The target was a YdeI/OmpD-associated family protein from Actinomycetota, or possibly one domain of it, and the binder was a nanobody (VHH).

Target sequence: MAGDLPTLTLADAADWDAWLAANPESPGAWLVIAKKSSTMRTPSYAETVEVALCHGWIDSQARRHDDDSYRQRYTPRRRRSPWSQTNRATAERLIAEARMRPAGLAQVEAAKADGRWEQP

Starting nanobody: QVQLVESGGGMVQPGGSLRLSCAASGFTLSNYSMSWVRRAPGKGPEWVSDINYHDGATYYADSVKGRFTISRDNAKNTLYLQMNSLKPEDTALYYCVKLEIIDGYLIESWGQGTQVTVSS

Modelled complex:
Amino acid sequence: MAGDLPTLTLADAADWDAWLAANPESPGAWLVIAKKSSTMRTPSYAETVEVALCHGWIDSQARRHDDDSYRQRYTPRRRRSPWSQTNRATAERLIAEARMRPAGLAQVEAAKADGRWEQP
Amino acid sequence: QVQLVESGGGMVQPGGSLRLSCAASGFTLSNYSMSWVRRAPGKGPEWVSDINYHDGATYYADSVKGRFTISRDNAKNTLYLQMNSLKPEDTALYYCVKLEIIDGYLIESWGQGTQVTVSS
Repeated sequence: MAGDLPTLTLADAADWDAWLAANPESPGAWLVIAKKSSTMRTPSYAETVEVALCHGWIDSQARRHDDDSYRQRYTPRRRRSPWSQTNRATAERLIAEARMRPAGLAQVEAAKADGRWEQP
Repeated sequence: QVQLVESGGGMVQPGGSLRLSCAASGFTLSNYSMSWVRRAPGKGPEWVSDINYHDGATYYADSVKGRFTISRDNAKNTLYLQMNSLKPEDTALYYCVKLEIIDGYLIESWGQGTQVTVSS
């Protein structure tokens, strides 16, 4: 579909959260994430995963960006996308913390309804 | 140790077809988003296609969209690129690439490449 998703340079997890809330129909985005050795201010990978799960999005491919950063592709989770044990655990914690958004909750409920939540 | 071995290249006339294979060893291919990258003579690397690990969704550069199909066979631990309607512009050394993020670092593994030559 889109071979040229937007590349976003965001200061923190709150900016990522706001972007996802404002762009529910987007087919995806690349996030610029600072490498461990860099002092560049970006959300951490872990923060971007959590925020994405809250909105029903998931990480996939990483790519080179520059000396200080790499790019991480995020897309909406597809209806049949499998759920890893790690992502299920993270989602359960986010639900318990009341951080899941309606779109993220809908993805969890769909996975429970069709048996994906019970997969190993 | 990670190894990626590409094969299936060769000489073909414009309009012809080839199927490239990438045999992976040292890791389970379906756990990673995999990509094809090509290098034309005298040019830098050009991303061609990738496939998401979690749902198998595929992405293509505009220059190959509709002509190339990325796929994988998890039982054989092999990534494929079906190339149809080949053009002289597709002449390049084609590489299978694994990208992963380990502890904030982008780690790239490349095969040796397989040559595709399209000429009349």

The site centered on target strand residues I58 to R64, together with Y70 and R73. Loops added K36, R78 and S81, and helices added A2 and Y45. The nanobody met this surface mostly through two of its three binding loops, CDR2 and CDR3. Numbering runs sequentially along each chain and follows no antibody scheme. Nothing was measured in a lab: every structure and every effect on binding was predicted by a model. Each trial was built on, and compared with, the best design so far, called the baseline.

Trial 1 made the replacement L99N in CDR3, where the leucine only grazed target Q61, A62 and R63. For this binder, L99N was predicted to help binding greatly, and it became the baseline. The asparagine hydrogen-bonded to target Q61 and the backbone of A62, while binder Y105 gained contacts with target K35 and S37. A small polar side chain probably suited this strand because it could pair with groups that leucine cannot.

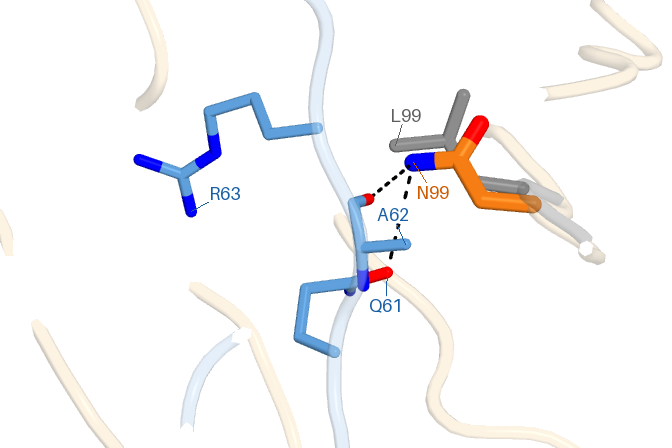
L99N beside target Q61, A62 and R63, with the old side chain gray, the new one orange and target residues blue. Only one of the repeated predictions is pictured each time, with dashes for its possible hydrogen bonds; a bond that most other predictions lack is treated as absent in the text.

Trial 2 tried G104N in CDR3, where the glycine shared a backbone-to-backbone hydrogen bond with target K36. Carrying G104N, the modelled complex appeared less stable than the baseline. The asparagine kept that bond and rested against K36, but binder Y105 lost its contacts with target K35 and S37. Disturbing this neighbor may have cost more than the new contact returned.

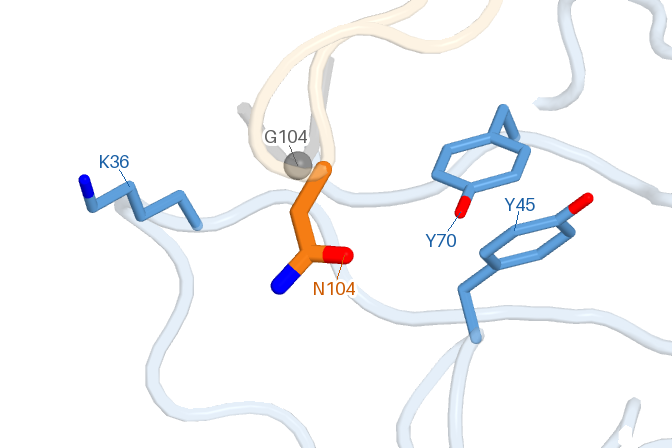
G104N with target K36, Y45 and Y70.

Trial 3 moved to CDR1 with S33L, replacing a serine that lay against target Q61. The variant was predicted to lose a great deal of affinity. The model found no reliable way to dock it, so there were no new contacts to inspect. Leucine may simply have been too large for the space beside the strand.

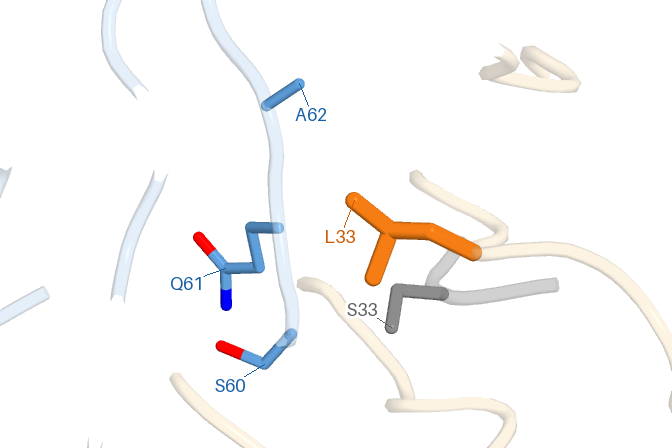
S33L with target S60, Q61 and A62.

Trial 4 combined D103Q+E108W in CDR3. The aspartate had formed a salt bridge with target K36, and the glutamate another with target R64. In this variant, predicted recognition of the target was far poorer than in the baseline, with no dependable binding geometry. Removing both negative charges near basic residues could explain that, as could the bulk of tryptophan, but the effects could not be separated.

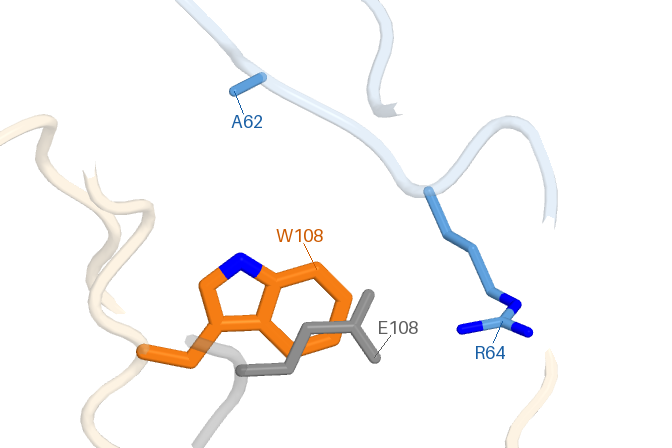
E108W with target A62 and R64.

Trial 5 tested S33L+L106F. Binder S33 touched target Q61, while L106 in CDR3 nestled against target A62, R63, R64 and Y70. The computed result was much weaker binding, and the nanobody could not be placed with confidence. Since S33L had done the same alone, this said little about phenylalanine at 106.

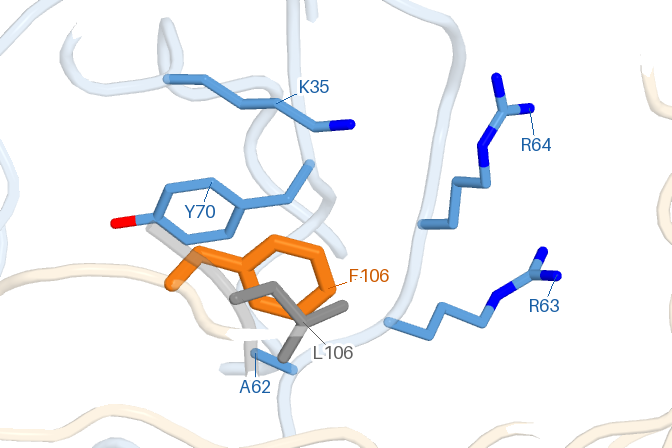
L106F with target K35, A62, R63, R64 and Y70.

Trial 6 made I101L in CDR3, where the isoleucine sat against target A62 and Y70. The replacement was predicted to hinder binding severely. Leucine kept Y70 but traded A62 for target Y45. Elsewhere, binder D50 lost contact with target Q61 and binder Y105 lost part of its hold, although binder K65 reached target M1. The two side chains differ only in branching, so shape seemed to matter here beyond hydrophobicity.

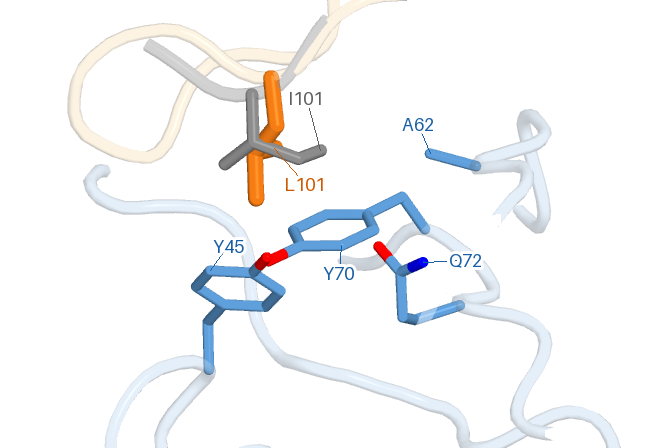
I101L with target Y45, A62, Y70 and Q72.

Trial 7 paired Y53F+G104R. The CDR2 tyrosine lay at the fringe of target I58, D59 and S60, and the glycine had its backbone bond to target K36. With both replacements, the modelled complex appeared far less stable than the baseline, and its arrangement was uncertain. An arginine near K36 might have brought crowding and charge repulsion, though the lost tyrosine hydroxyl could also have contributed.

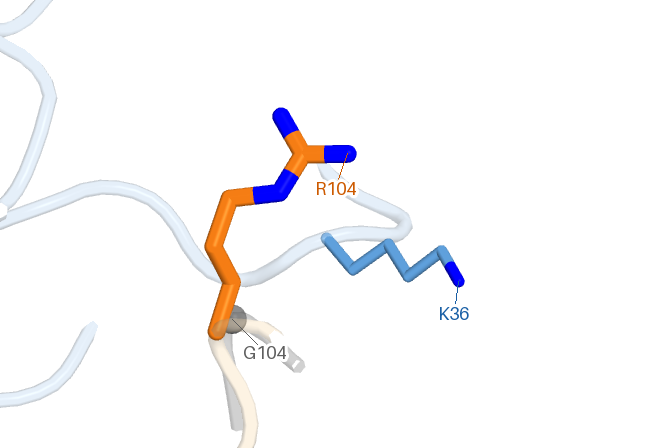
G104R with target K36.

Trial 8 introduced Y59F+I101Y. Binder Y59 in CDR2 leaned on target A2 and R73, and binder I101 on target A62 and Y70. The variant was expected to lose much of its affinity, and no trustworthy complex emerged. Given the response to I101L, a large ring at 101 was a plausible cause, but Y59F was never tested alone.

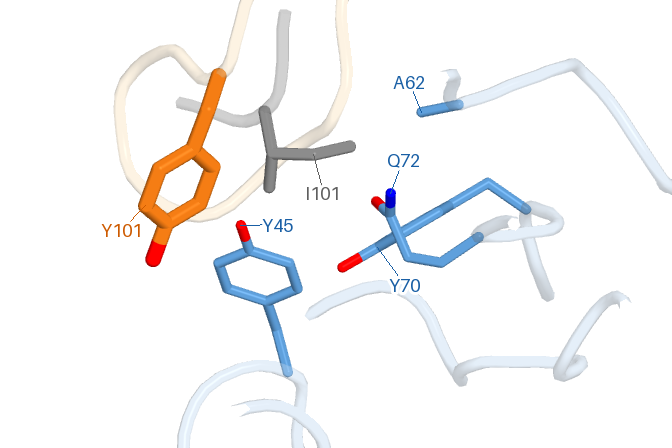
I101Y, laid onto the earlier design's pose, with target Y45, A62, Y70 and Q72.

Trial 9 changed CDR2 with D50T+Y59D. The aspartate touched target Q61 and formed salt bridges with R63 and R73, while the tyrosine contacted target A2 and R73. Predicted recognition was far poorer than in the baseline, and the model settled on no clear orientation. Perhaps an acid at 59 could not stand in for one positioned between the arginines.

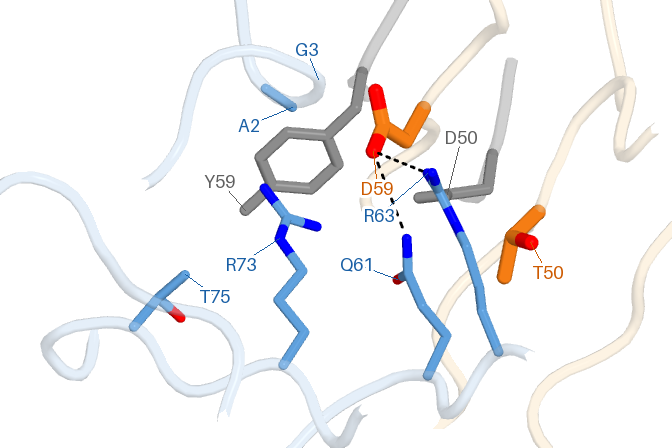
D50T+Y59D with target A2, G3, Q61, R63, R73 and T75.

Trial 10 tried M34Y in CDR1, where the methionine hardly reached target Q61. Binding was computed to be weaker. The new residue's backbone hydrogen-bonded to Q61, so the contacts did not explain the decline. This position usually points into a nanobody's core, where tyrosine may have fitted poorly.

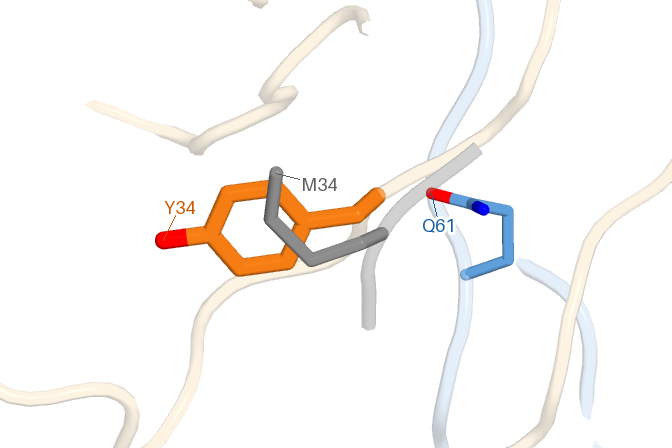
M34Y with target Q61.

Trial 11 combined N99S+Y105D in CDR3. The asparagine bonded to target Q61 and the A62 backbone, while the tyrosine lay along target K35, K36 and S37 and bonded to the S37 backbone. The pair was predicted to help binding and was carried into the baseline.

Serine preserved the bonds at 99, and the aspartate rested on target K36 and bonded to its backbone. The wider interface shifted too. Binder S33 gained a bond to the target S60 backbone, binder I101 moved from target A62 to Y45, and binder G104 switched its backbone bond from target K36 to Y70. Binder D50 lost its bridge to target R63. A smaller, acidic residue may have suited the lysine-bearing loop, but neither replacement could be credited alone.

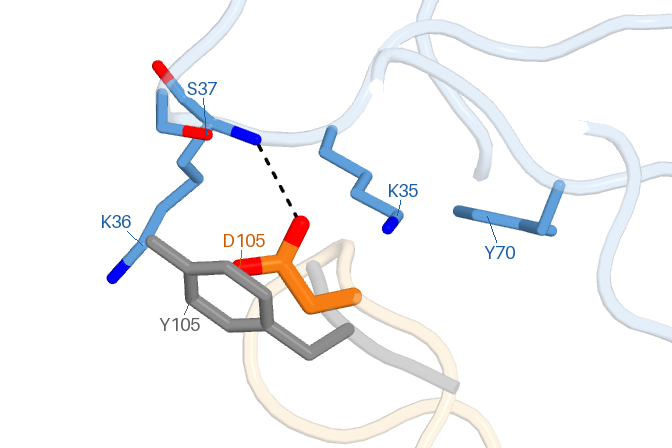
Y105D with target K35, K36, S37 and Y70.

Trial 12 made D105Q, replacing the aspartate that touched target K36 and bonded to its backbone. The modelled complex appeared about as stable as the baseline, which kept D105. Glutamine reproduced both contacts. Binder I101 regained target A62, while binder S33 lost its bond to target S60 and binder D103 its bridge to target K36. A negative charge at 105 therefore seemed dispensable.

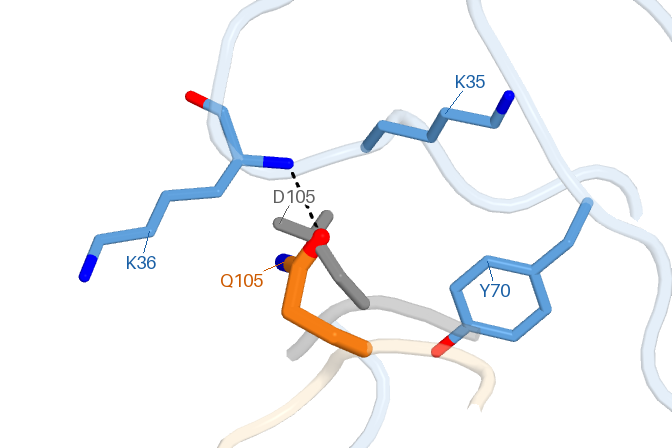
D105Q with target K35, K36 and Y70.

Trial 13 tested N52L in CDR2, where the asparagine hydrogen-bonded to target S60 and R73. The variant was predicted to lose affinity. Leucine still touched S60 but could make neither bond. Target Q61 exchanged its bond to binder S99 for bonds to binder S35 and D50, and D50 regained its bridge to target R63. Those gains apparently did not offset placing a hydrocarbon among polar partners.

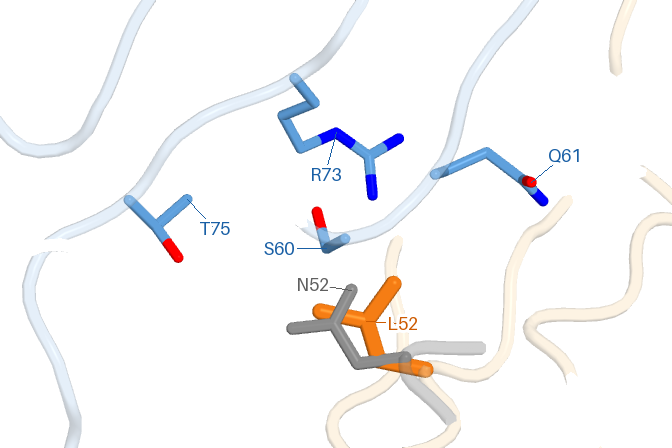
N52L with target S60, Q61, R73 and T75.

Trial 14 introduced Y59A+D103S. The tyrosine rested on target R73, and the aspartate formed a salt bridge with target K36. Predicted recognition was roughly equal to that of the baseline, which stayed unchanged. Both shorter side chains were nearly out of reach of the target. Among other shifts, binder D50 bridged to target R63 and binder Y53 bonded to target D59. Either the removed contacts were worth little or the new ones compensated.

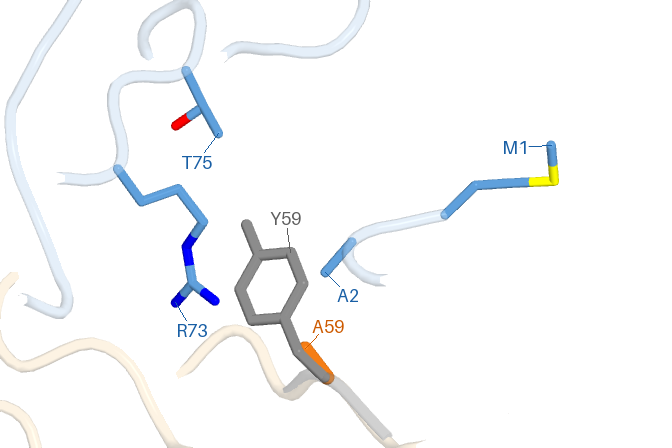
Y59A with target M1, A2, R73 and T75.

Trial 15 paired Y59N+G104N. The tyrosine again rested on target R73, and the glycine's backbone bonded to target Y70. Binding was computed to be tighter, and both replacements joined the baseline.

Binder N59 touched target A2. Binder N104 kept the Y70 bond, lay against target S44 and hydrogen-bonded to the backbones of target A34 and Y45. Binder Y53 and H54 also gained bonds to target D59, while binder N52 lost its bond to target S60. G104N alone had been unfavorable in trial 2, so the changes at 99 and 105 may have let the asparagine reach new partners. Y59N could also have contributed.

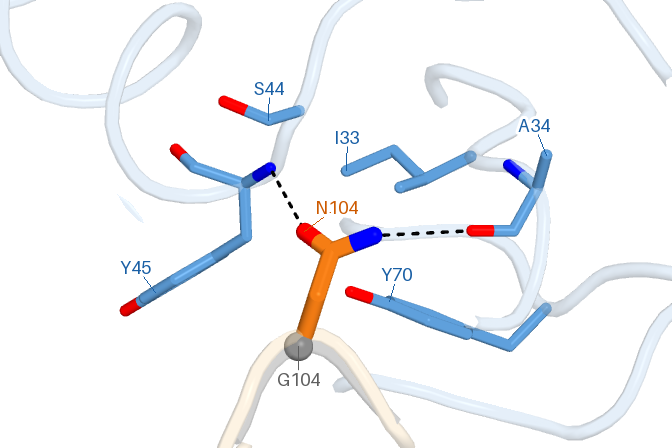
G104N with target I33, A34, S44, Y45 and Y70.

Trial 16 made L106I in CDR3, where the leucine contacted target A62, R63 and Y70. The replacement was predicted to hinder binding. Isoleucine touched the same residues, and binder E108 even gained a salt bridge with target R64, so the contacts offered no explanation. Branching closer to the backbone may have strained the loop.

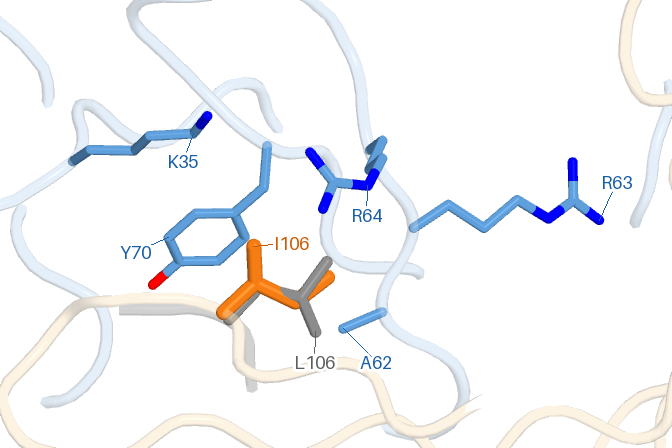
L106I with target K35, A62, R63, R64 and Y70.

Trial 17 combined I101K+D105W. The isoleucine sat against target Y45 and Y70, and the aspartate bonded to the backbone of target K36. Carrying this pair, the modelled complex appeared far less stable than the baseline and had no credible docked structure. Burying a charge at 101 was one likely problem, though the large tryptophan could have been another.

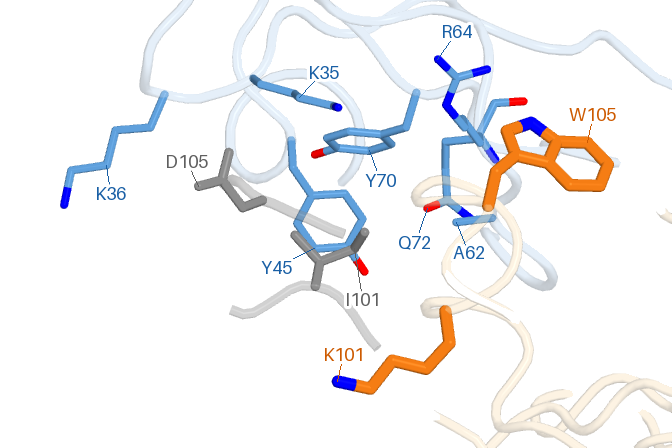
I101K+D105W, laid onto the earlier design's pose, with target K35, K36, Y45, A62, R64, Y70 and Q72.

Trial 18 tried H54W+D103Q. The CDR2 histidine touched target I58 and hydrogen-bonded to target S81 and the D59 backbone, while the aspartate bridged to target K36. The variant was expected to lose affinity. Tryptophan kept only the I58 contact, glutamine made a hydrogen bond in place of the salt bridge, and binder Y53 lost its bond to target D59. Because trial 14 had tolerated losing D103, the missing CDR2 bonds seemed the likelier cause, although H54W was not isolated.

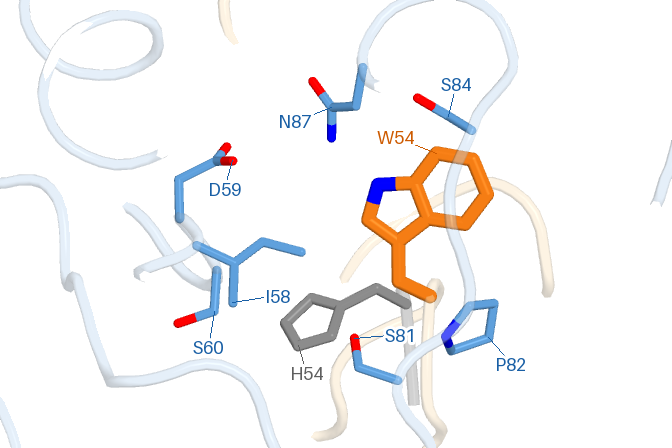
H54W with target I58, D59, S60, S81, P82, S84 and N87.

The best design overall came from trial 15 and differed from the start by Y59N+L99S+G104N+Y105D. It ranked far above the start in predicted binding, and its interface was modelled with confidence.

Final nanobody: QVQLVESGGGMVQPGGSLRLSCAASGFTLSNYSMSWVRRAPGKGPEWVSDINYHDGATNYADSVKGRFTISRDNAKNTLYLQMNSLKPEDTALYYCVKSEIIDNDLIESWGQGTQVTVSS

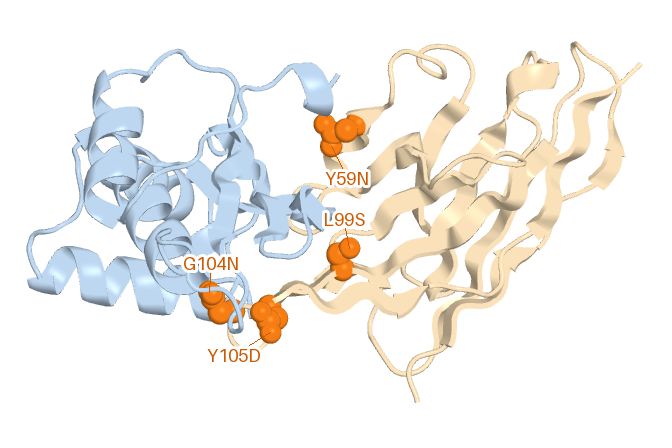
The whole final complex, with the target pale blue, the binder pale orange and the side chains that differ from the start as orange spheres.

Taken together, the predictions favored a binder that met the target's I58 to R64 strand with well-placed polar groups. That meant asparagine or serine at binder position 99, a small serine at 33, and hydrogen-bonding side chains at 52 and 54. Binder D50 and D55 supplied negative charges opposite target R73 and R78, although neither was tested alone. Around target Y70, the preference was for hydrophobic side chains of a particular shape: isoleucine at binder 101 and leucine at 106.

Binder positions 59 and 103 looked more flexible, and 105 accepted aspartate or glutamine. Asparagine at 104 was favored only alongside N59, S99 and D105. The predictions argued against added bulk at binder 33 and 34, leucine at 52 or 99, and even an exchange of leucine and isoleucine at 101 or 106.